# Reading a nanobody's interface with phage protein Gp138

The binder covers a patch of strands and loops on its target, a Pseudomonadota protein containing a phage Gp138 N-terminal domain. This surface mixes hydrophobic side chains with acidic and basic ones. All structures and binding effects described here come from computation, and none from measurement.

Target sequence: MTLRGVEITIAANEARLQGLRDLLLDVGSGTACVRFFADAERPAFGEASALPMLVELPLAKPCGEIVAGRLRLLARDAAGAMILESGIATWGRIVSAAGALVMDVDVSAEGGDGQIQIPDSTQLYAGGYLTLAPTSYIE

Starting nanobody: QVQLQESGGGLVQAGGSLRLSCVASGRDFRITDAVWFRQAPGKERKFVAAILNGRIFYAESVKGRFTISRDNAKNTVHLQMNSLKPEDTAVYYCHSRDFDTAEDYWGKGTQVTVSS

Residues are numbered sequentially along each chain, without an antibody numbering scheme. Every mutation is made in the binder, on the best design so far, called the incumbent.

## Trial 1: position 33

Aspartate 33 in CDR1 has no steady contact with the target. What comes of mutating aspartate 33 to glutamate?

Result: The variant ranks about the same, and the starting design stays. Glu33 only grazes target Arg76, apparently too lightly for the opposite charges to matter.

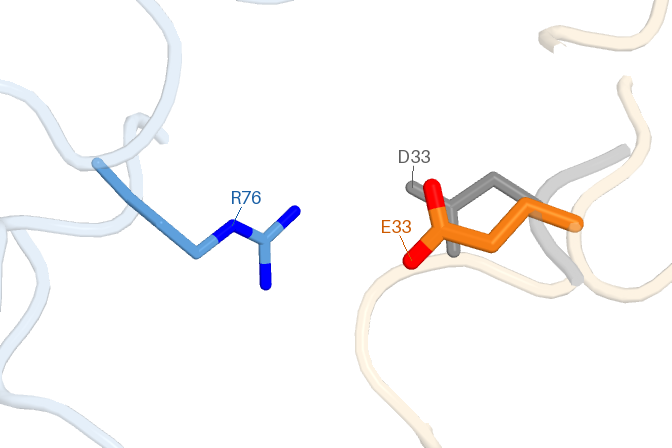
Aspartate 33 to glutamate near target Arg76, with the old side chain gray, the new one orange and target residues blue. These views use one predicted model apiece and draw its polar contacts as dashes; the text goes by what most predictions agree on, which may be fewer bonds.

## Trial 2: positions 33 and 99

While Asp33 lacks a lasting partner, Phe99 in CDR3 rests against target Asp77. How do aspartate 33 to tyrosine and phenylalanine 99 to proline fare together?

Result: This is a far poorer predicted binder and is dropped. It has no reliably modelled pose. Tyrosine may crowd the interface or proline may distort CDR3, but the pairing leaves the cause open.

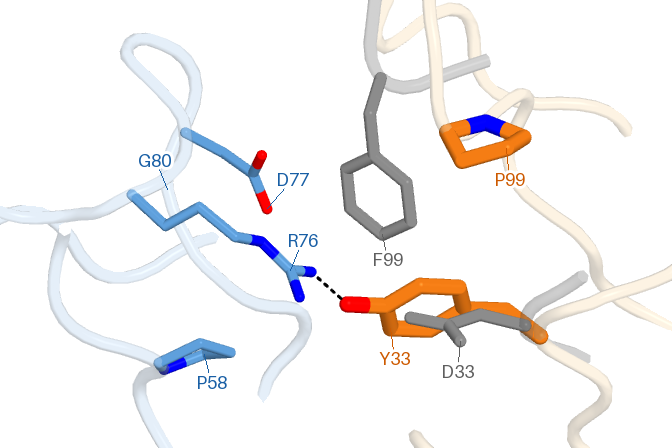
Aspartate 33 to tyrosine and phenylalanine 99 to proline, with target Pro58, Arg76, Asp77 and Gly80.

## Trial 3: positions 55 and 99

Arg55 in CDR2 packs against target Glu56 and forms a salt bridge with it, but also lies near the like-charged target Arg35. Phe99 leans on target Asp77. What follows from arginine 55 to histidine with phenylalanine 99 to lysine?

Result: The pair is predicted to improve binding, and both mutations enter the incumbent. His55 hydrogen-bonds to target Arg35 and Glu56 and still packs against the latter, while Lys99 just brushes Asp77. Elsewhere, binder Arg97 gains a hydrogen bond to the backbone of target Gly80, and some hydrophobic packing is lost. A mostly neutral histidine plausibly serves both charges without repulsion, though neither mutation is tested alone.

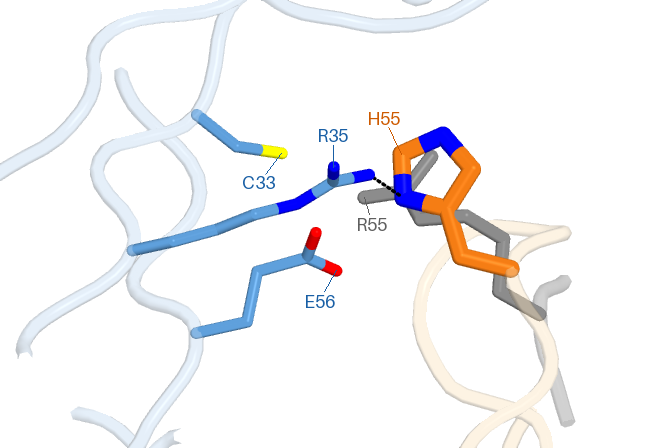
Arginine 55 to histidine, with target Cys33, Arg35 and Glu56.

## Trial 4: positions 57 and 97

Phe57 in CDR2 lies against target Met53 and Glu56. Arg97 in CDR3 bonds to the backbone of target Gly80 and packs against Tyr129. What is the effect of phenylalanine 57 to leucine plus arginine 97 to lysine?

Result: The design ranks far worse, so the incumbent holds. No dependable pose emerges. Leucine keeps hydrophobicity and lysine keeps charge, which suggests that the aromatic ring, the branched guanidinium group or both matter.

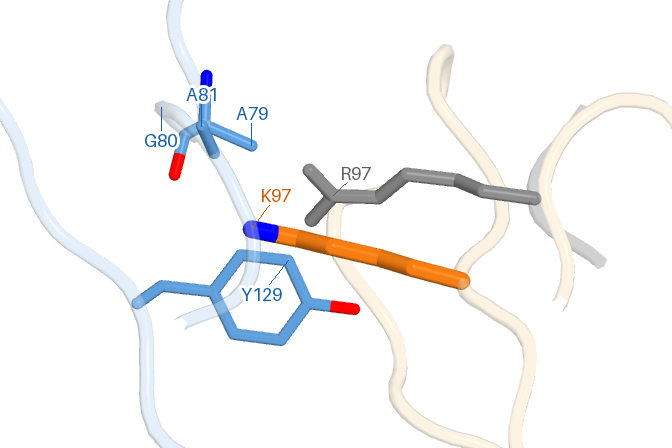
Arginine 97 to lysine, with target Ala79, Gly80, Ala81 and Tyr129.

## Trial 5: positions 57 and 104

Phe57 contacts target Met53 and Glu56, and Asp104 in CDR3 hydrogen-bonds to target Tyr129. Where do phenylalanine 57 to aspartate and aspartate 104 to serine lead?

Result: Together they are expected to hurt greatly, and neither is kept. The pose is uncertain. Asp57 would replace a ring with a negative charge beside target Glu56, and Ser104 may not reach Tyr129; either could be responsible.

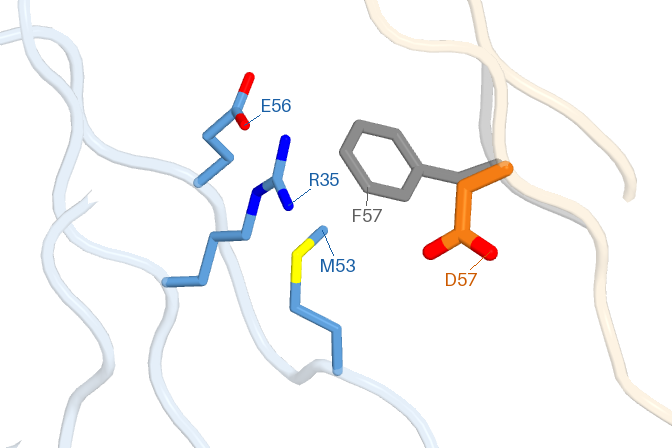
Phenylalanine 57 to aspartate, laid onto the earlier design's pose, with target Arg35, Met53 and Glu56.

## Trial 6: positions 52 and 104

Leu52 in CDR2 packs against target Leu84, while Asp104 bonds to target Tyr129. How does the design respond to leucine 52 to glycine and aspartate 104 to glutamate?

Result: Binding is predicted to be severely impaired, and the incumbent stands. The variant cannot be placed with confidence. Glycine removes a hydrophobic side chain and may loosen the loop, while the longer glutamate may misplace its carboxylate.

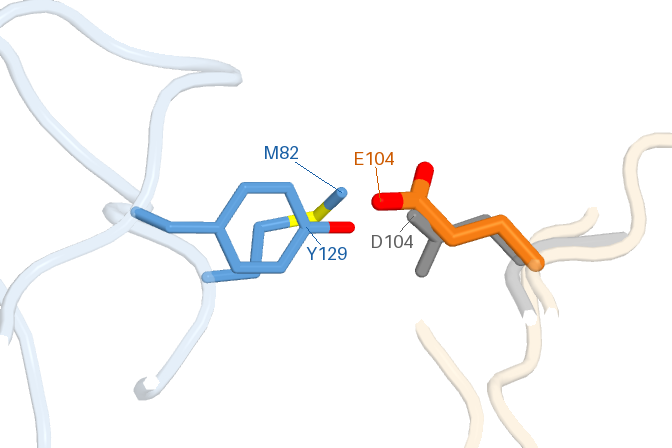
Aspartate 104 to glutamate, laid onto the earlier design's pose, with target Met82 and Tyr129.

## Trial 7: position 95

His95 in CDR3 sits against target Met82. What does histidine 95 to asparagine do?

Result: It ranks worse and is set aside. Asn95 still touches Met82, although binder His55 stops packing against target Glu56. The contacts offer no clear explanation; perhaps a ring fits the methionine better than a small amide does.

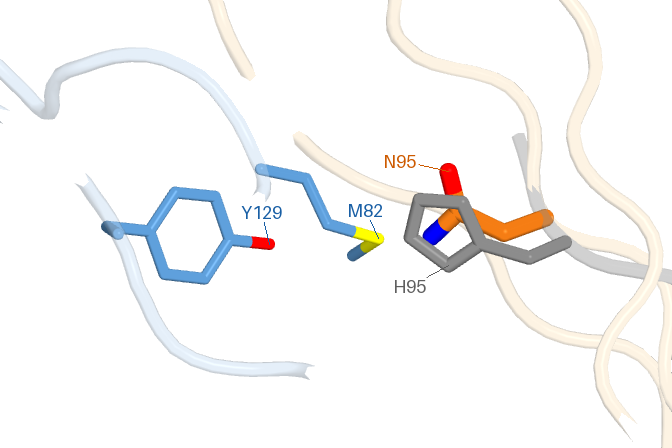
Histidine 95 to asparagine, with target Met82 and Tyr129.

## Trial 8: position 50

Ala50 in CDR2 makes only glancing contact with target Leu84. How does alanine 50 to tryptophan compare?

Result: The mutation gives a much poorer predicted binder, and alanine stays. No convincing pose is found, probably because the bulky indole has too little room.

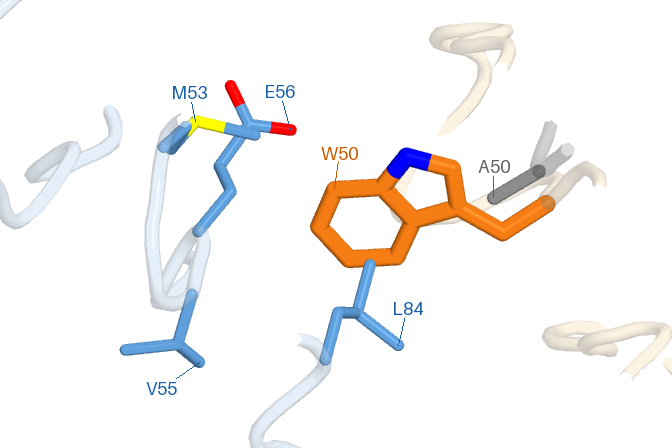
Alanine 50 to tryptophan, with target Met53, Val55, Glu56 and Leu84.

## Trial 9: position 59

Ala59 in CDR2 skims target Glu85. What happens with alanine 59 to serine?

Result: Predicted binding is essentially unchanged, so the incumbent remains. Ser59 touches Glu85 just as lightly, suggesting a peripheral position. A new hydrogen bond from binder Arg97 to target Tyr129 brings no evident benefit.

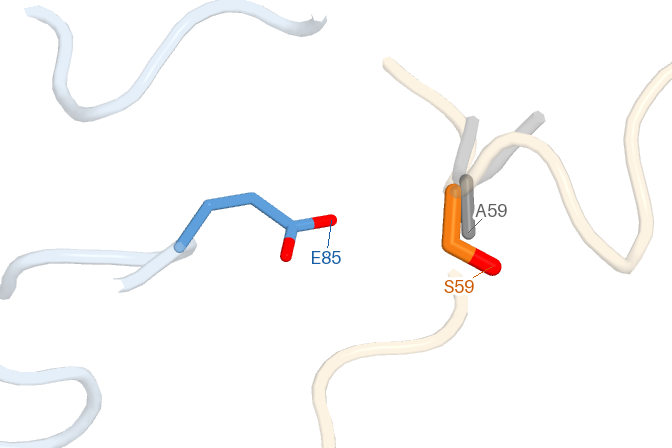
Alanine 59 to serine, with target Glu85.

## Trial 10: positions 53 and 97

Asn53 in CDR2 packs against target Cys33 and Pro58 and hydrogen-bonds to Glu56 and Arg76. Arg97 engages target Gly80 and Tyr129. What is the outcome of asparagine 53 to glycine with arginine 97 to histidine?

Result: The combination ranks far worse and is discarded. Its pose is unresolved. Glycine cannot make the amide's hydrogen bonds, and histidine lacks arginine's reach, so either loss could account for the decline.

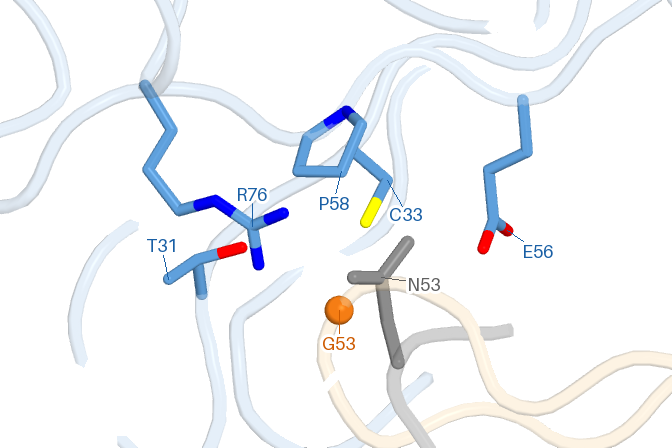
Asparagine 53 to glycine, with target Thr31, Cys33, Glu56, Pro58 and Arg76.

## Trial 11: positions 32 and 52

Thr32 in CDR1 has no consistent target contact, and Leu52 rests on target Leu84. What do threonine 32 to methionine and leucine 52 to valine bring?

Result: The variant is a far better predicted binder and becomes the incumbent. Met32 packs against target Arg76, and Val52 against target Glu56 and Pro58. Binder Val35 regains target Met82 and binder Phe37 regains Gly127, although binder Asn53 loses Cys33 and binder Asp33 nears the like-charged Asp77. Methionine's reach and valine's compact shape may let the surfaces fit more closely, but their shares cannot be separated.

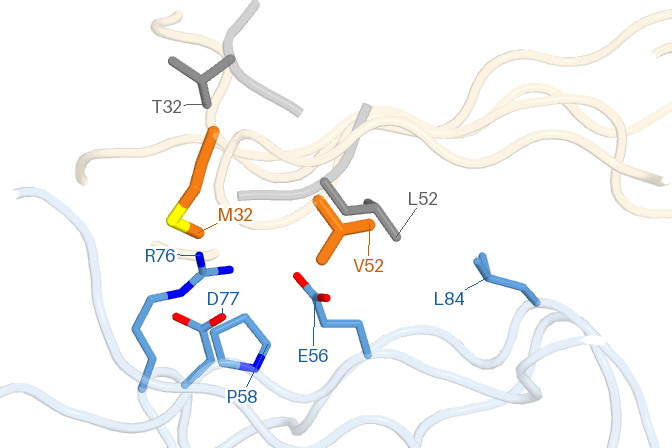
Threonine 32 to methionine and leucine 52 to valine, with target Glu56, Pro58, Arg76, Asp77 and Leu84.

## Trial 12: positions 32 and 57

Met32 lies along target Arg76, and Phe57 now contacts target Met53, Glu56 and Leu84. How do methionine 32 to aspartate and phenylalanine 57 to arginine perform?

Result: They are expected to hurt badly and are not carried forward. Asp32 scarcely reaches Arg76. Arg57 keeps Met53 and forms a salt bridge with Glu56, but loses Leu84 and approaches target Arg35. Binder Val52 loses its packing, and binder His55 its bond to Arg35. Lost packing and repulsion seem to outweigh the salt bridge.

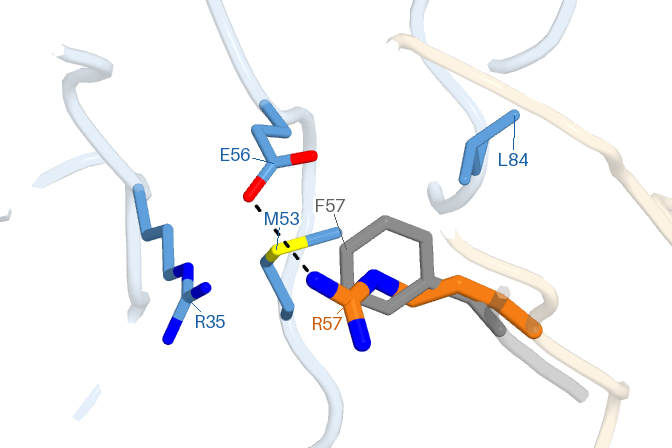
Phenylalanine 57 to arginine, with target Arg35, Met53, Glu56 and Leu84.

## Trial 13: position 57

Phe57 presents its ring to target Met53, Glu56 and Leu84. What results from phenylalanine 57 to tyrosine?

Result: This design ranks better and takes over as incumbent. Tyr57 preserves the packing and adds hydrogen bonds to target Arg35 and Glu56, while binder Asn53 also bonds to Glu56. The gain belongs to this mutation alone, probably because a hydroxyl can both donate and accept hydrogen bonds without adding charge.

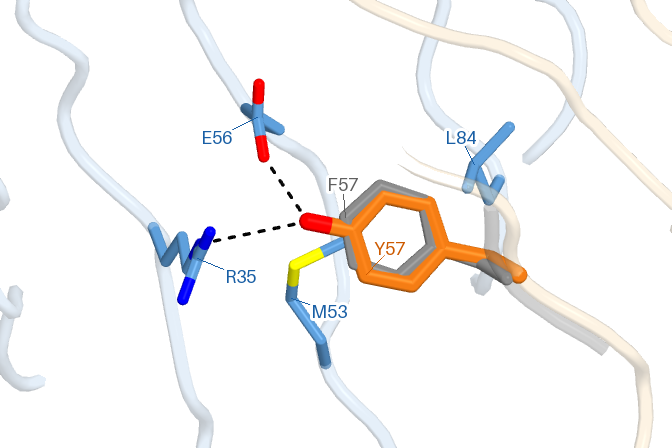
Phenylalanine 57 to tyrosine, with target Arg35, Met53, Glu56 and Leu84.

## Trial 14: positions 32 and 55

Met32 contacts target Arg76, and His55 bonds to target Arg35 and Glu56. What is the effect of methionine 32 to threonine and histidine 55 to arginine, both starting residues?

Result: The pair is predicted to impair binding sharply, leaving the incumbent in place. Thr32 has no stable contact. Arg55 forms a salt bridge with target Glu56 and bonds to the backbone of target Ser96, but again sits near Arg35. Binder Asn53 loses its bond to Glu56, and binder Tyr57 loses target Leu84. Repulsion, lost packing or both may be the cause.

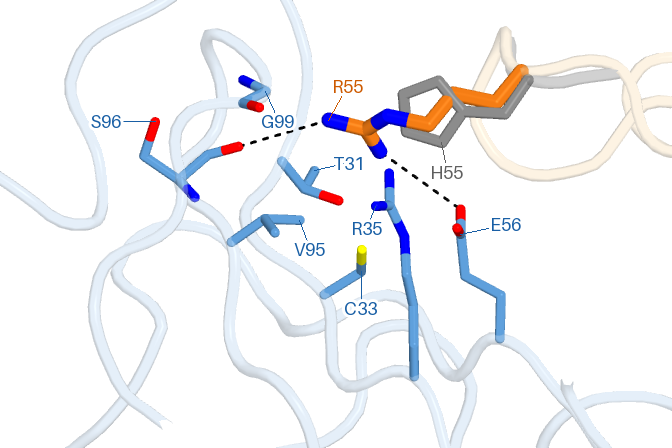
Histidine 55 to arginine, with target Thr31, Cys33, Arg35, Glu56, Val95, Ser96 and Gly99.

## Trial 15: position 35

Val35 in CDR1 now packs against target Leu84. How does valine 35 to leucine fare?

Result: It is a poorer predicted binder, so valine is retained. Leu35 contacts target Met82 instead, and binder Ala50 no longer packs against Leu84. The larger side chain may hold the surfaces apart here.

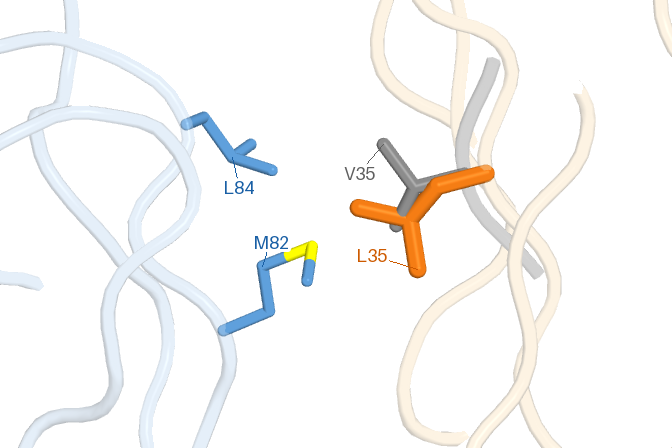
Valine 35 to leucine, with target Met82 and Leu84.

## The final design

The best design overall comes from trial 13. It carries Met32, Val52, His55, Tyr57 and Lys99, ranks far better than the start, and has a confidently predicted interface.

Final sequence: QVQLQESGGGLVQAGGSLRLSCVASGRDFRIMDAVWFRQAPGKERKFVAAIVNGHIYYAESVKGRFTISRDNAKNTVHLQMNSLKPEDTAVYYCHSRDKDTAEDYWGKGTQVTVSS

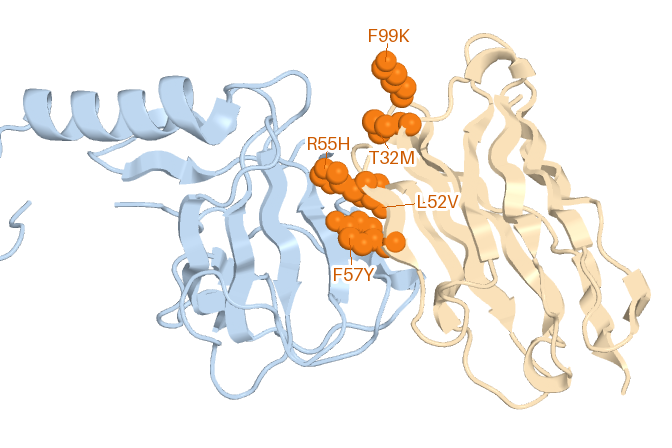
The whole final complex, with the target pale blue, the binder pale orange and side chains that differ from the start as orange spheres.

## What this target wants from a binder

At target Arg35 and Glu56, the predictions favor neutral hydrogen-bonding partners: binder His55 and Tyr57, supported by Asn53. The ring at 57 also covers target Met53 and Leu84. Every variant that introduces a charge at 55 or 57 ranks far worse, though always alongside another mutation.

Around target Met82 and Leu84, the predictions favor closely fitted packing. Binder Phe37, Phe47 and Trp106 supply framework rings, His95 is preferred to asparagine, and enlarging Val35 or Ala50 is best avoided. Nearby, compact binder Val52 fits target Glu56 and Pro58, and the long, nonpolar binder Met32 reaches target Arg76, a benefit seen only for the two together.

In CDR3, Arg97 forms a salt bridge with target Asp77 and bonds to the Gly80 backbone, while His95 and Asp104 meet target Tyr129. The predictions favor keeping these residues, although the evidence for 97 and 104 comes only from paired mutations.